# A nanobody against a helical surface of ribosomal protein eS19

A surface rich in arginine and lysine poses an awkward chemical problem. These side chains are flexible and well hydrated, so a binder must repay the cost of ordering them and displacing their water while also accommodating their nonpolar neighbors. Our example is a largely helical site on small ribosomal subunit protein eS19 from Aeropyrum pernix, and the binder is a nanobody (VHH).

Target sequence: MVNALEVPADLLIRRVARKLKEKYPQVKPPAWAYFAKTGPHKERPPTDRDWWYVRAASILRKLYKSPEPIGIETFRTIYGGRQNRGSAPEHFRKAGGSVPRKILQQLEEAGLVVKVPGRGRTISPAGRSLLDTTAREIMEELVKTRPELERYL

Starting nanobody: QVQLQESGGGLVQPGGSLRLSCAASGFIFEFYSMGWVRQAPGEGREWVSAITSSDGSAYYADSVKGRFTIARDNVKNTLYLLMDSLKSDDTAVYYCARAEDVYVFSVDEYDYWGQGTQVTVSS

Folding the sequences together gives this model.
Amino acid sequence: MVNALEVPADLLIRRVARKLKEKYPQVKPPAWAYFAKTGPHKERPPTDRDWWYVRAASILRKLYKSPEPIGIETFRTIYGGRQNRGSAPEHFRKAGGSVPRKILQQLEEAGLVVKVPGRGRTISPAGRSLLDTTAREIMEELVKTRPELERYL
Amino acid sequence: QVQLQESGGGLVQPGGSLRLSCAASGFIFEFYSMGWVRQAPGEGREWVSAITSSDGSAYYADSVKGRFTIARDNVKNTLYLLMDSLKSDDTAVYYCARAEDVYVFSVDEYDYWGQGTQVTVSS
């Protein structure tokens, strides 16, 4: 049985983002998200309009990888703080700091993340299942065009 | 063992061109997004470009957009950076790196690095 870490991260994140958008009404960009910077390098990814869901899927995968709960300040460092590499417009500054917090709240409301008091958040069994099921779907598709990958199933 | 080996650096005059290559082994190359990062003398590392595993989308730092082209060959497990219209500001060691996350353009999101290849642009 393939797990979430045994498939390409970008395929997993994009597929989970689509599932979050389509099947998890709790995961929705708030109005102020339109002011948030989508990336520190002004990159033009194919998912710019869906960046909120991509960020949510990315956060969920990081929680999946972590053996310990992760605090919100860690995510602020990864996505919104020092890693933005310079000046953001002042209104982006506020949104950048709030994005991980709001996404974690939404993932918790969706049952995909569990808050551990005093420690941070960790992935729930439902969240783990979402990622592992999505990974299995991806590998089954890859095997159809790449039969040598069947040994990883 | 993940291994990344860059080549193709050298000395070039301003306006010149170079092609960097990065031979990858020890992992399923096409499963990973790949990137180029550079470090000028006395400077921090600067993200230059990335190419995704899923659809091959390419992304560039503003400082190199329109001049550099990233490409990958999943049959040969090789990453390329075609550098045109080189400027003195492009002088740096260029590292090939493997990415763990599609959304992050920070140097911190690359988990394995090559040894680097020197590019020097001087008159």
């Amino acid at each position: 049985m393939v797990n979430a870490l045994e498939v390409p991260a970008d395929l997993l994140i994009r597929r989970v983002a689509r599932k979050l958008k389509e099947k998890y009404p709790q995961v929705k960009p708030p109005a102020w998200a339109y002011f948030a910077k989508t990336g520190p390098h002004k990159e033009r990814p194919p998912t710019d309009r869906d960046w909120w869901y991509v960020r949510a899927a990315s956060i969920l995968r990081k929680l999946y990888k972590s053996p310990e709960p992760i605090g919100i300040e860690t995510f602020r460092t990864i996505y919104g703080g020092r890693q933005n590499r310079g000046s953001a417009p002042e209104h982006f500054r506020k949104a950048g700091g709030s994005v991980p917090r709001k996404i974690l709240q939404q993932l918790e409301e969706a049952g995909l993340v569990v808050k551990v008091p005093g420690r941070g958040r960790t992935i729930s069994p439902a969240g783990r299942s979402l990622l592992d099921t999505t990974a299995r779907e991806i590998m089954e598709e890859l095997v159809k065009t790449r039969p040598e990958l069947e040994r990883y199933l | 063992q993940v291994q990344l080996q860059e080549s193709g650096g050298g000395l070039v005059q301003p306006g010149g061109s170079l092609r960097l290559s990065c031979a990858a082994s020890g992992f399923i190359f096409e499963f990973y997004s790949m990137g180029w990062v550079r470090q000028a003398p006395g400077e921090g590392r600067e993200w230059v470009s990335a190419i995704t595993s899923s659809d091959g989308s390419a992304y560039y730092a503003d400082s190199v957009k329109g001049r550099f082209t990233i490409a990958r060959d999943n049959v040969k497990n090789t990453l390329y950076l075609l550098m045109d219209s080189l400027k003195s500001d492009d002088t740096a060691v260029y590292y090939c790196a493997r990415a763990e996350d599609v959304y992050v353009f920070s140097v911190d999101e690359y988990d394995y690095w090559g040894q680097g290849t020197q590019v020097t642009v001087s008159s």

Every structure and change in binding described here is a computational prediction, and none has been measured. Residues are numbered sequentially along each chain, without an antibody numbering scheme. Substitutions are always in the binder, and each design is built from and compared with the best so far, called the incumbent.

## The three binding loops

The starting nanobody, our first incumbent, cannot be placed reliably on the target. The first design combines p.Phe31Tyr in CDR1 with p.Asp108Asn in CDR3, and predicted affinity is essentially unchanged. One substitution adds a hydroxyl to an aromatic ring, and the other turns a carboxylate into a neutral amide. The placement stays uncertain, leaving no trustworthy contacts to compare, and neither change is kept.

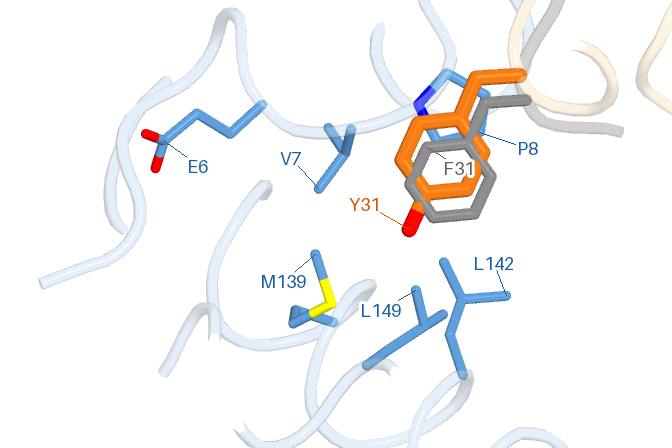
Binder p.Phe31Tyr with target Val7, Pro8, Leu142 and Leu149, with the old side chain gray, the new one orange and target residues blue. Dashes in these pictures mark polar contacts in a single prediction; the text follows the consensus of the predictions, so the two can differ.

The next design joins p.Ile28Leu and p.Phe31Tyr in CDR1 to p.Gly56Ser in CDR2, and it probably ranks lower. Leucine moves a side-chain branch away from the backbone, while serine allows less backbone freedom than glycine. Without a dependable complex, contacts cannot explain the apparent loss. The incumbent stays.

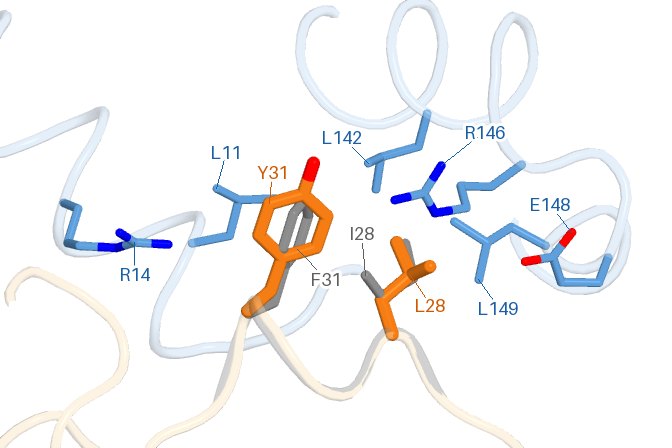
Binder p.Phe31Tyr and p.Ile28Leu with target Leu11, Leu142, Arg146 and Leu149, the old binder overlaid on the new pose.

With p.Tyr59Ile in CDR2 and p.Tyr103Leu and p.Glu109Gln in CDR3, predicted affinity decreases. Two aromatic rings and a negative charge disappear together. Losing an acid could be costly against a basic site, but that is only an inference, since neither version has a settled position. All three substitutions are dropped.

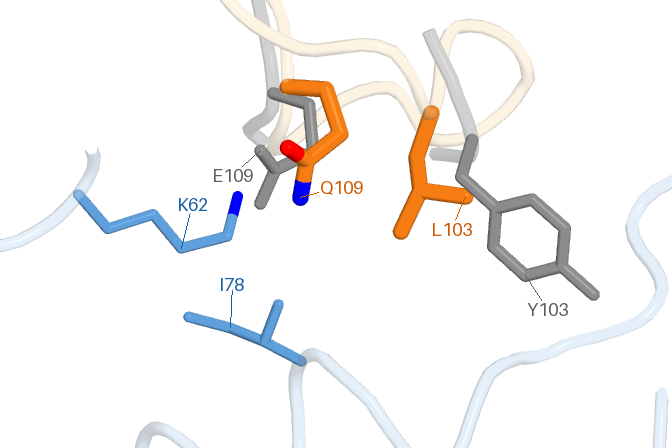
Binder p.Tyr103Leu and p.Glu109Gln with target Lys62 and Ile78, the old binder overlaid on the new pose.

Pairing p.Thr52Glu in CDR2 with p.Tyr103Leu is disfavored by the calculation. This design adds an acid, yet it too lacks a reliable placement and is discarded. It shares the loss of binder Tyr103 with the previous design, which suggests that the tyrosine matters, although neither design changes it alone.

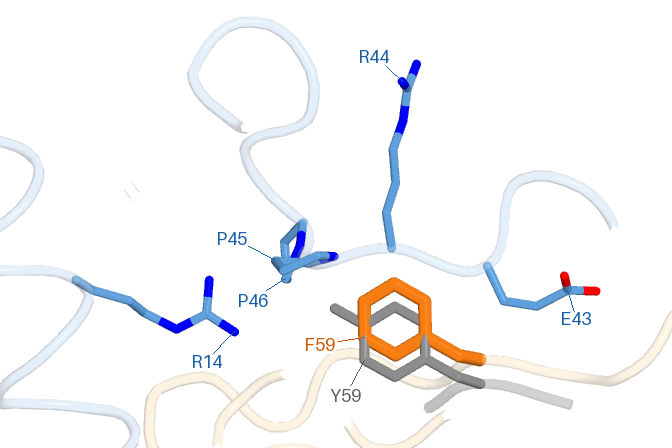
Binder p.Tyr59Phe, from a separate design, with target Arg14, Glu43, Arg44 and Pro45.

That separate design, p.Tyr59Phe in CDR2 with p.Val104Met in CDR3, comes just before the p.Thr52Glu design and ranks about level with the incumbent. It removes a hydroxyl and exchanges a short, branched side chain for a flexible one. No dependable interface emerges, and the pair is not kept.

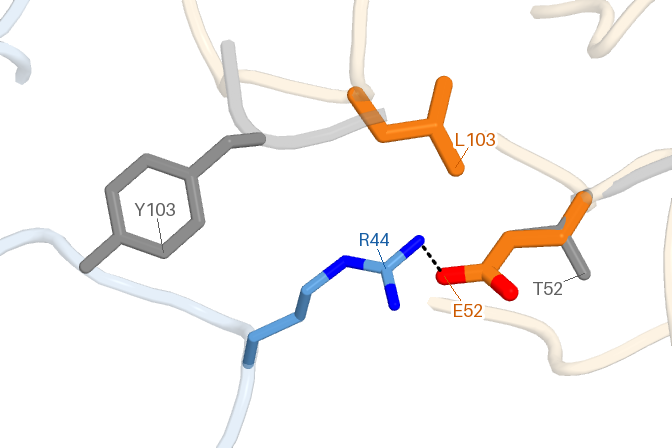
Binder p.Tyr103Leu and p.Thr52Glu with target Arg44, the old binder overlaid on the new pose.

A design carrying p.Ser53Tyr in CDR2 and p.Val102Tyr in CDR3 scores below the incumbent. Both substitutions replace small side chains with large rings. Crowding is conceivable, but the placement is too uncertain to show it, and the starting sequence remains the incumbent.

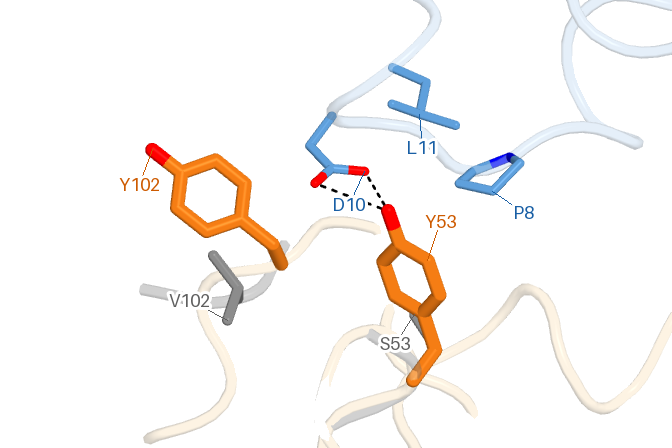
Binder p.Ser53Tyr and p.Val102Tyr with target Pro8, Asp10 and Leu11, the old binder overlaid on the new pose.

## CDR1 and the base of CDR3

When p.Phe31Tyr accompanies p.Glu100Asp in CDR3, predicted affinity rises sharply, and the design becomes the incumbent. An uncertain placement gives way to a defined interface. Binder Tyr31 rests against a nonpolar patch formed by target Pro8, Leu11 and Leu142. Binder Asp100 forms salt bridges with target Arg61 and Lys65, and its backbone hydrogen-bonds to that arginine.

Aspartate carries the same charge as glutamate on a side chain one methylene shorter, which may position the carboxylate better. Because p.Phe31Tyr brings no gain in its earlier combinations, Asp100 is the likelier contributor, though its effect is not isolated.

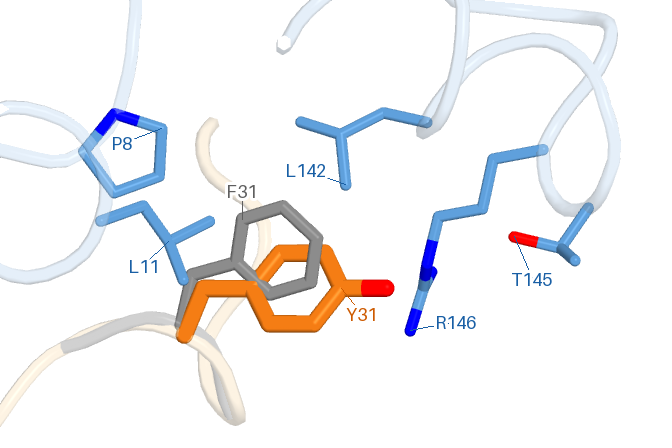
Binder p.Phe31Tyr with target Pro8, Leu11 and Leu142, the old binder overlaid on the new pose.

## CDR3 along the target's basic helix

Introducing p.Ser54Tyr in CDR2 and p.Asp101Ser in CDR3 leaves predicted affinity about the same. Binder Asp101 hydrogen-bonds to target Ser58 and pairs with target Lys62, whereas serine only grazes these residues and target Ala9 and Ile13. Meanwhile, binder Tyr54 lies against target Asp10 and Arg14, which the original serine scarcely reaches.

The binder also shifts, so that its Gly26 backbone hydrogen-bonds to target Tyr152 and its Trp47 meets target Asn84 and Arg85. Gains may be offsetting losses, so the tie does not show that Asp101 contributes nothing. The incumbent is retained.

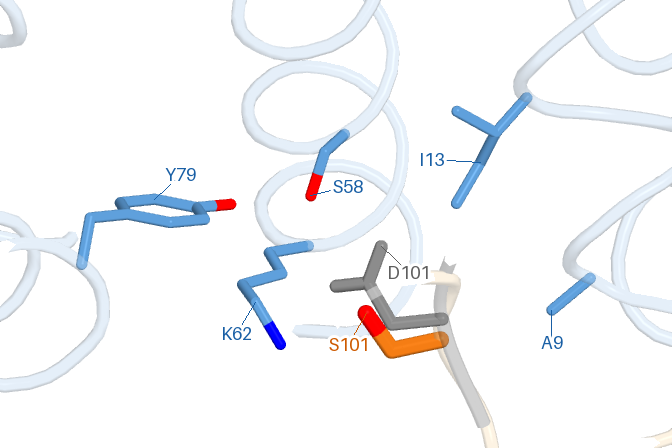
Binder p.Asp101Ser with target Ala9, Ile13, Ser58 and Lys62.

The combination of p.Tyr31Ile and p.Tyr103Phe ranks far lower. Binder Ile31 still contacts target Pro8 and Leu142 but loses Leu11. In the incumbent, binder Tyr103 sits against target Pro45, Arg55, Ser58 and Tyr79, and hydrogen-bonds to both the backbone and side chain of that arginine. Phenylalanine keeps much of the packing, exchanging target Pro45 for His41 and Val54, but makes neither bond.

As the binder moves, its Ser33 replaces its Ser53 as a hydrogen-bond partner of target Asp10, and its Glu43 and Trp47 reach target Arg85 and Arg82, respectively. The missing hydroxyl at position 103 and the missing ring at position 31 are both plausible causes of the decline. Neither substitution is kept.

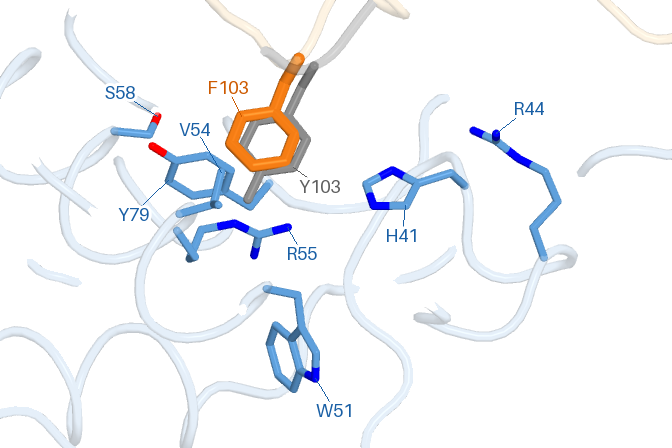
Binder p.Tyr103Phe with target His41, Val54, Arg55, Ser58 and Tyr79.

## CDR1 at the nonpolar patch

With p.Glu30Asp and p.Tyr31Phe, predicted affinity increases slightly, and both are carried forward. The shorter acid at binder position 30 preserves the salt bridge to target Arg146. In a shifted pose, binder Phe31 keeps target Pro8 and Leu142, leaves Leu11, and adds Glu6, Val7, Met139 and Leu149.

Binder Ser54 gains hydrogen bonds to target Asp10, while binder Ile28 and Tyr32 lose contact with target Leu149 and Pro8, respectively. The small gain cannot be assigned to either substitution, but the modelled interface evidently holds without a hydroxyl at position 31.

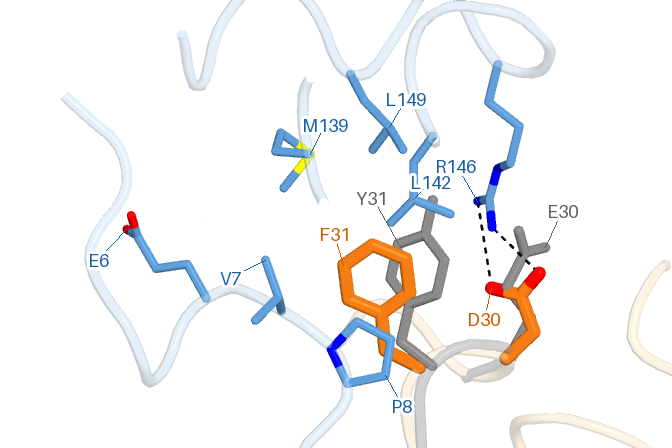
Binder p.Tyr31Phe and p.Glu30Asp with target Pro8, Met139, Leu142 and Arg146, the old binder overlaid on the new pose.

A design with p.Ile28Leu, p.Phe31Tyr and p.Ser54Thr scores above the incumbent and replaces it. The pose adjusts again, and binder position 28 trades contact with target Tyr152 for contact with Arg146. Binder Tyr31 returns to target Pro8, Leu11 and Leu142, and binder Tyr32 regains that proline.

There are losses too. Binder Thr54 only brushes target Asp10 and Arg14, giving up the serine's hydrogen bonds, and binder Tyr103 leaves target Pro45. Better seating of CDR1 may outweigh these, since exposed hydrogen bonds compete with water and often contribute little.

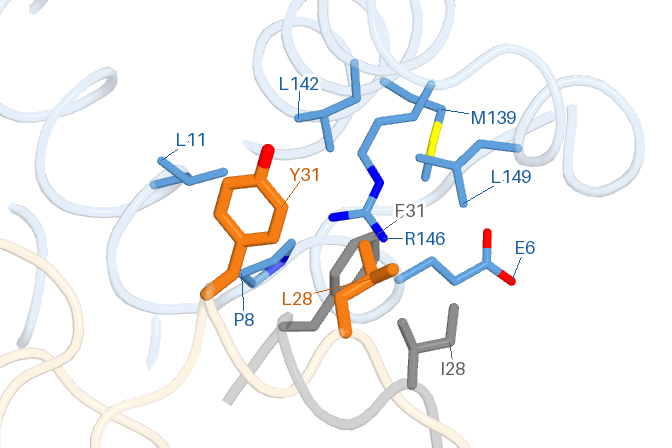
Binder p.Phe31Tyr and p.Ile28Leu with target Pro8, Leu11, Leu142 and Arg146.

## Along CDR2 and CDR3

After p.Ser57Thr in CDR2 and p.Val107Ala in CDR3, predicted affinity holds roughly steady. Neither position makes a persistent contact with the target before or after, which may explain the indifference. Elsewhere, binder Tyr103 and Phe105 pick up contacts with target Pro45 and Lys42, respectively, without evident benefit. The incumbent stands.

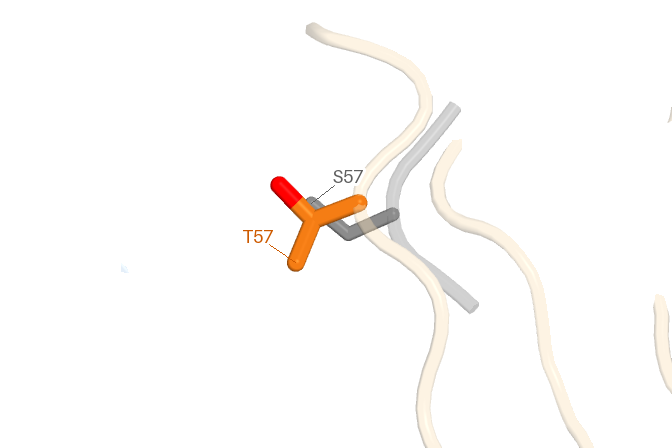
Binder p.Ser57Thr, with no target residue near enough to be drawn.

## Position 31 and the CDR3 aspartates

Together, p.Tyr31Glu, p.Ser53His and p.Asp100Glu are strongly disfavored by the calculation. The binder can no longer be placed reliably, so we must reason from the old contacts. Glutamate at position 31 puts a charge where a ring covered nonpolar target residues. Histidine adds bulk where serine lightly met target Asp10, and Glu100 lengthens the acid that paired with target Arg61 and Lys65. Every design with Glu100 lacks a defined placement, although any of these three changes could contribute here. None is kept.

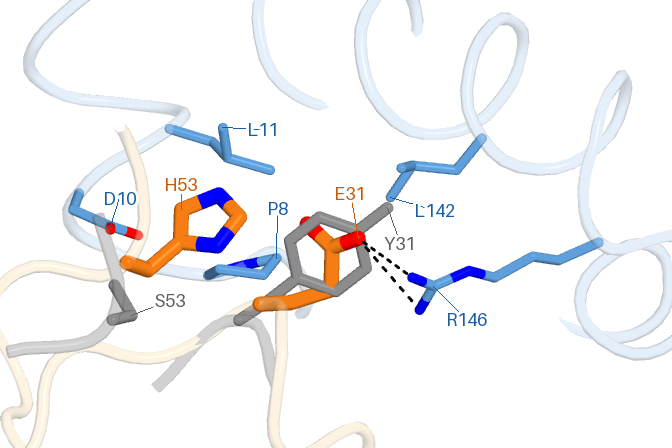
Binder p.Tyr31Glu and p.Ser53His with target Pro8, Asp10, Leu11 and Leu142.

With p.Tyr31Gln and p.Asp101Phe, predicted affinity falls steeply, and the placement again becomes uncertain. Glutamine offers a polar amide in place of the ring against target Pro8, Leu11 and Leu142. Phenylalanine cannot reproduce the aspartate's bonds to target Ser58 and Lys62. Since serine at position 101 is tolerated in an earlier combination, lost charge alone is an unconvincing explanation, and added bulk or the loss of Tyr31 may matter more. The incumbent is unchanged.

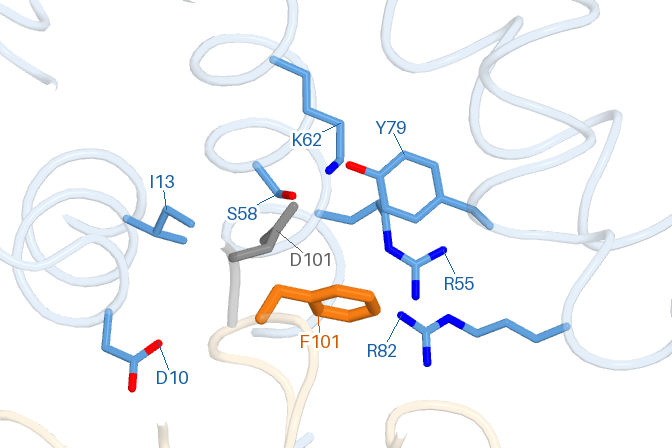
Binder p.Asp101Phe with target Ile13, Ser58, Lys62 and Tyr79.

## The interface as a whole

The best design carries p.Ile28Leu, p.Glu30Asp, p.Phe31Tyr, p.Ser54Thr and p.Glu100Asp. It ranks far higher than the starting nanobody, and its interface is predicted with confidence.

Final sequence: QVQLQESGGGLVQPGGSLRLSCAASGFLFDYYSMGWVRQAPGEGREWVSAITSTDGSAYYADSVKGRFTIARDNVKNTLYLLMDSLKSDDTAVYYCARADDVYVFSVDEYDYWGQGTQVTVSS

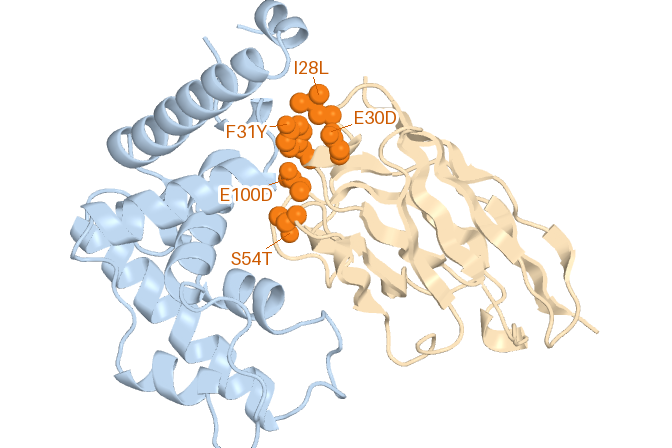
The whole final complex, with the target pale blue, the binder pale orange and side chains that differ from the start shown as orange spheres.

The predictions favor a binder that offers acids to the target's basic residues and rings to the surfaces between them. In CDR1, this means tyrosine or phenylalanine at position 31, over target Pro8 and Leu142, with binder Tyr32 alongside. Binder Leu28 and an acid at position 30 both engage target Arg146.

In CDR3, the predictions favor aspartate at position 100 for target Arg61 and Lys65, and tyrosine at position 103 for packing and hydrogen bonding around target Arg55. Binder Asp101 and Glu109 pair with target Lys62, while the compact binder Val102 fits against target Asp10, Ile13 and Arg14.

The changes to avoid are nonaromatic residues at binder position 31, glutamate at 100, large rings at 101 or 102, and leucine or phenylalanine at 103. Each of these preferences is inferred from substitutions made in combination, so its individual weight remains uncertain.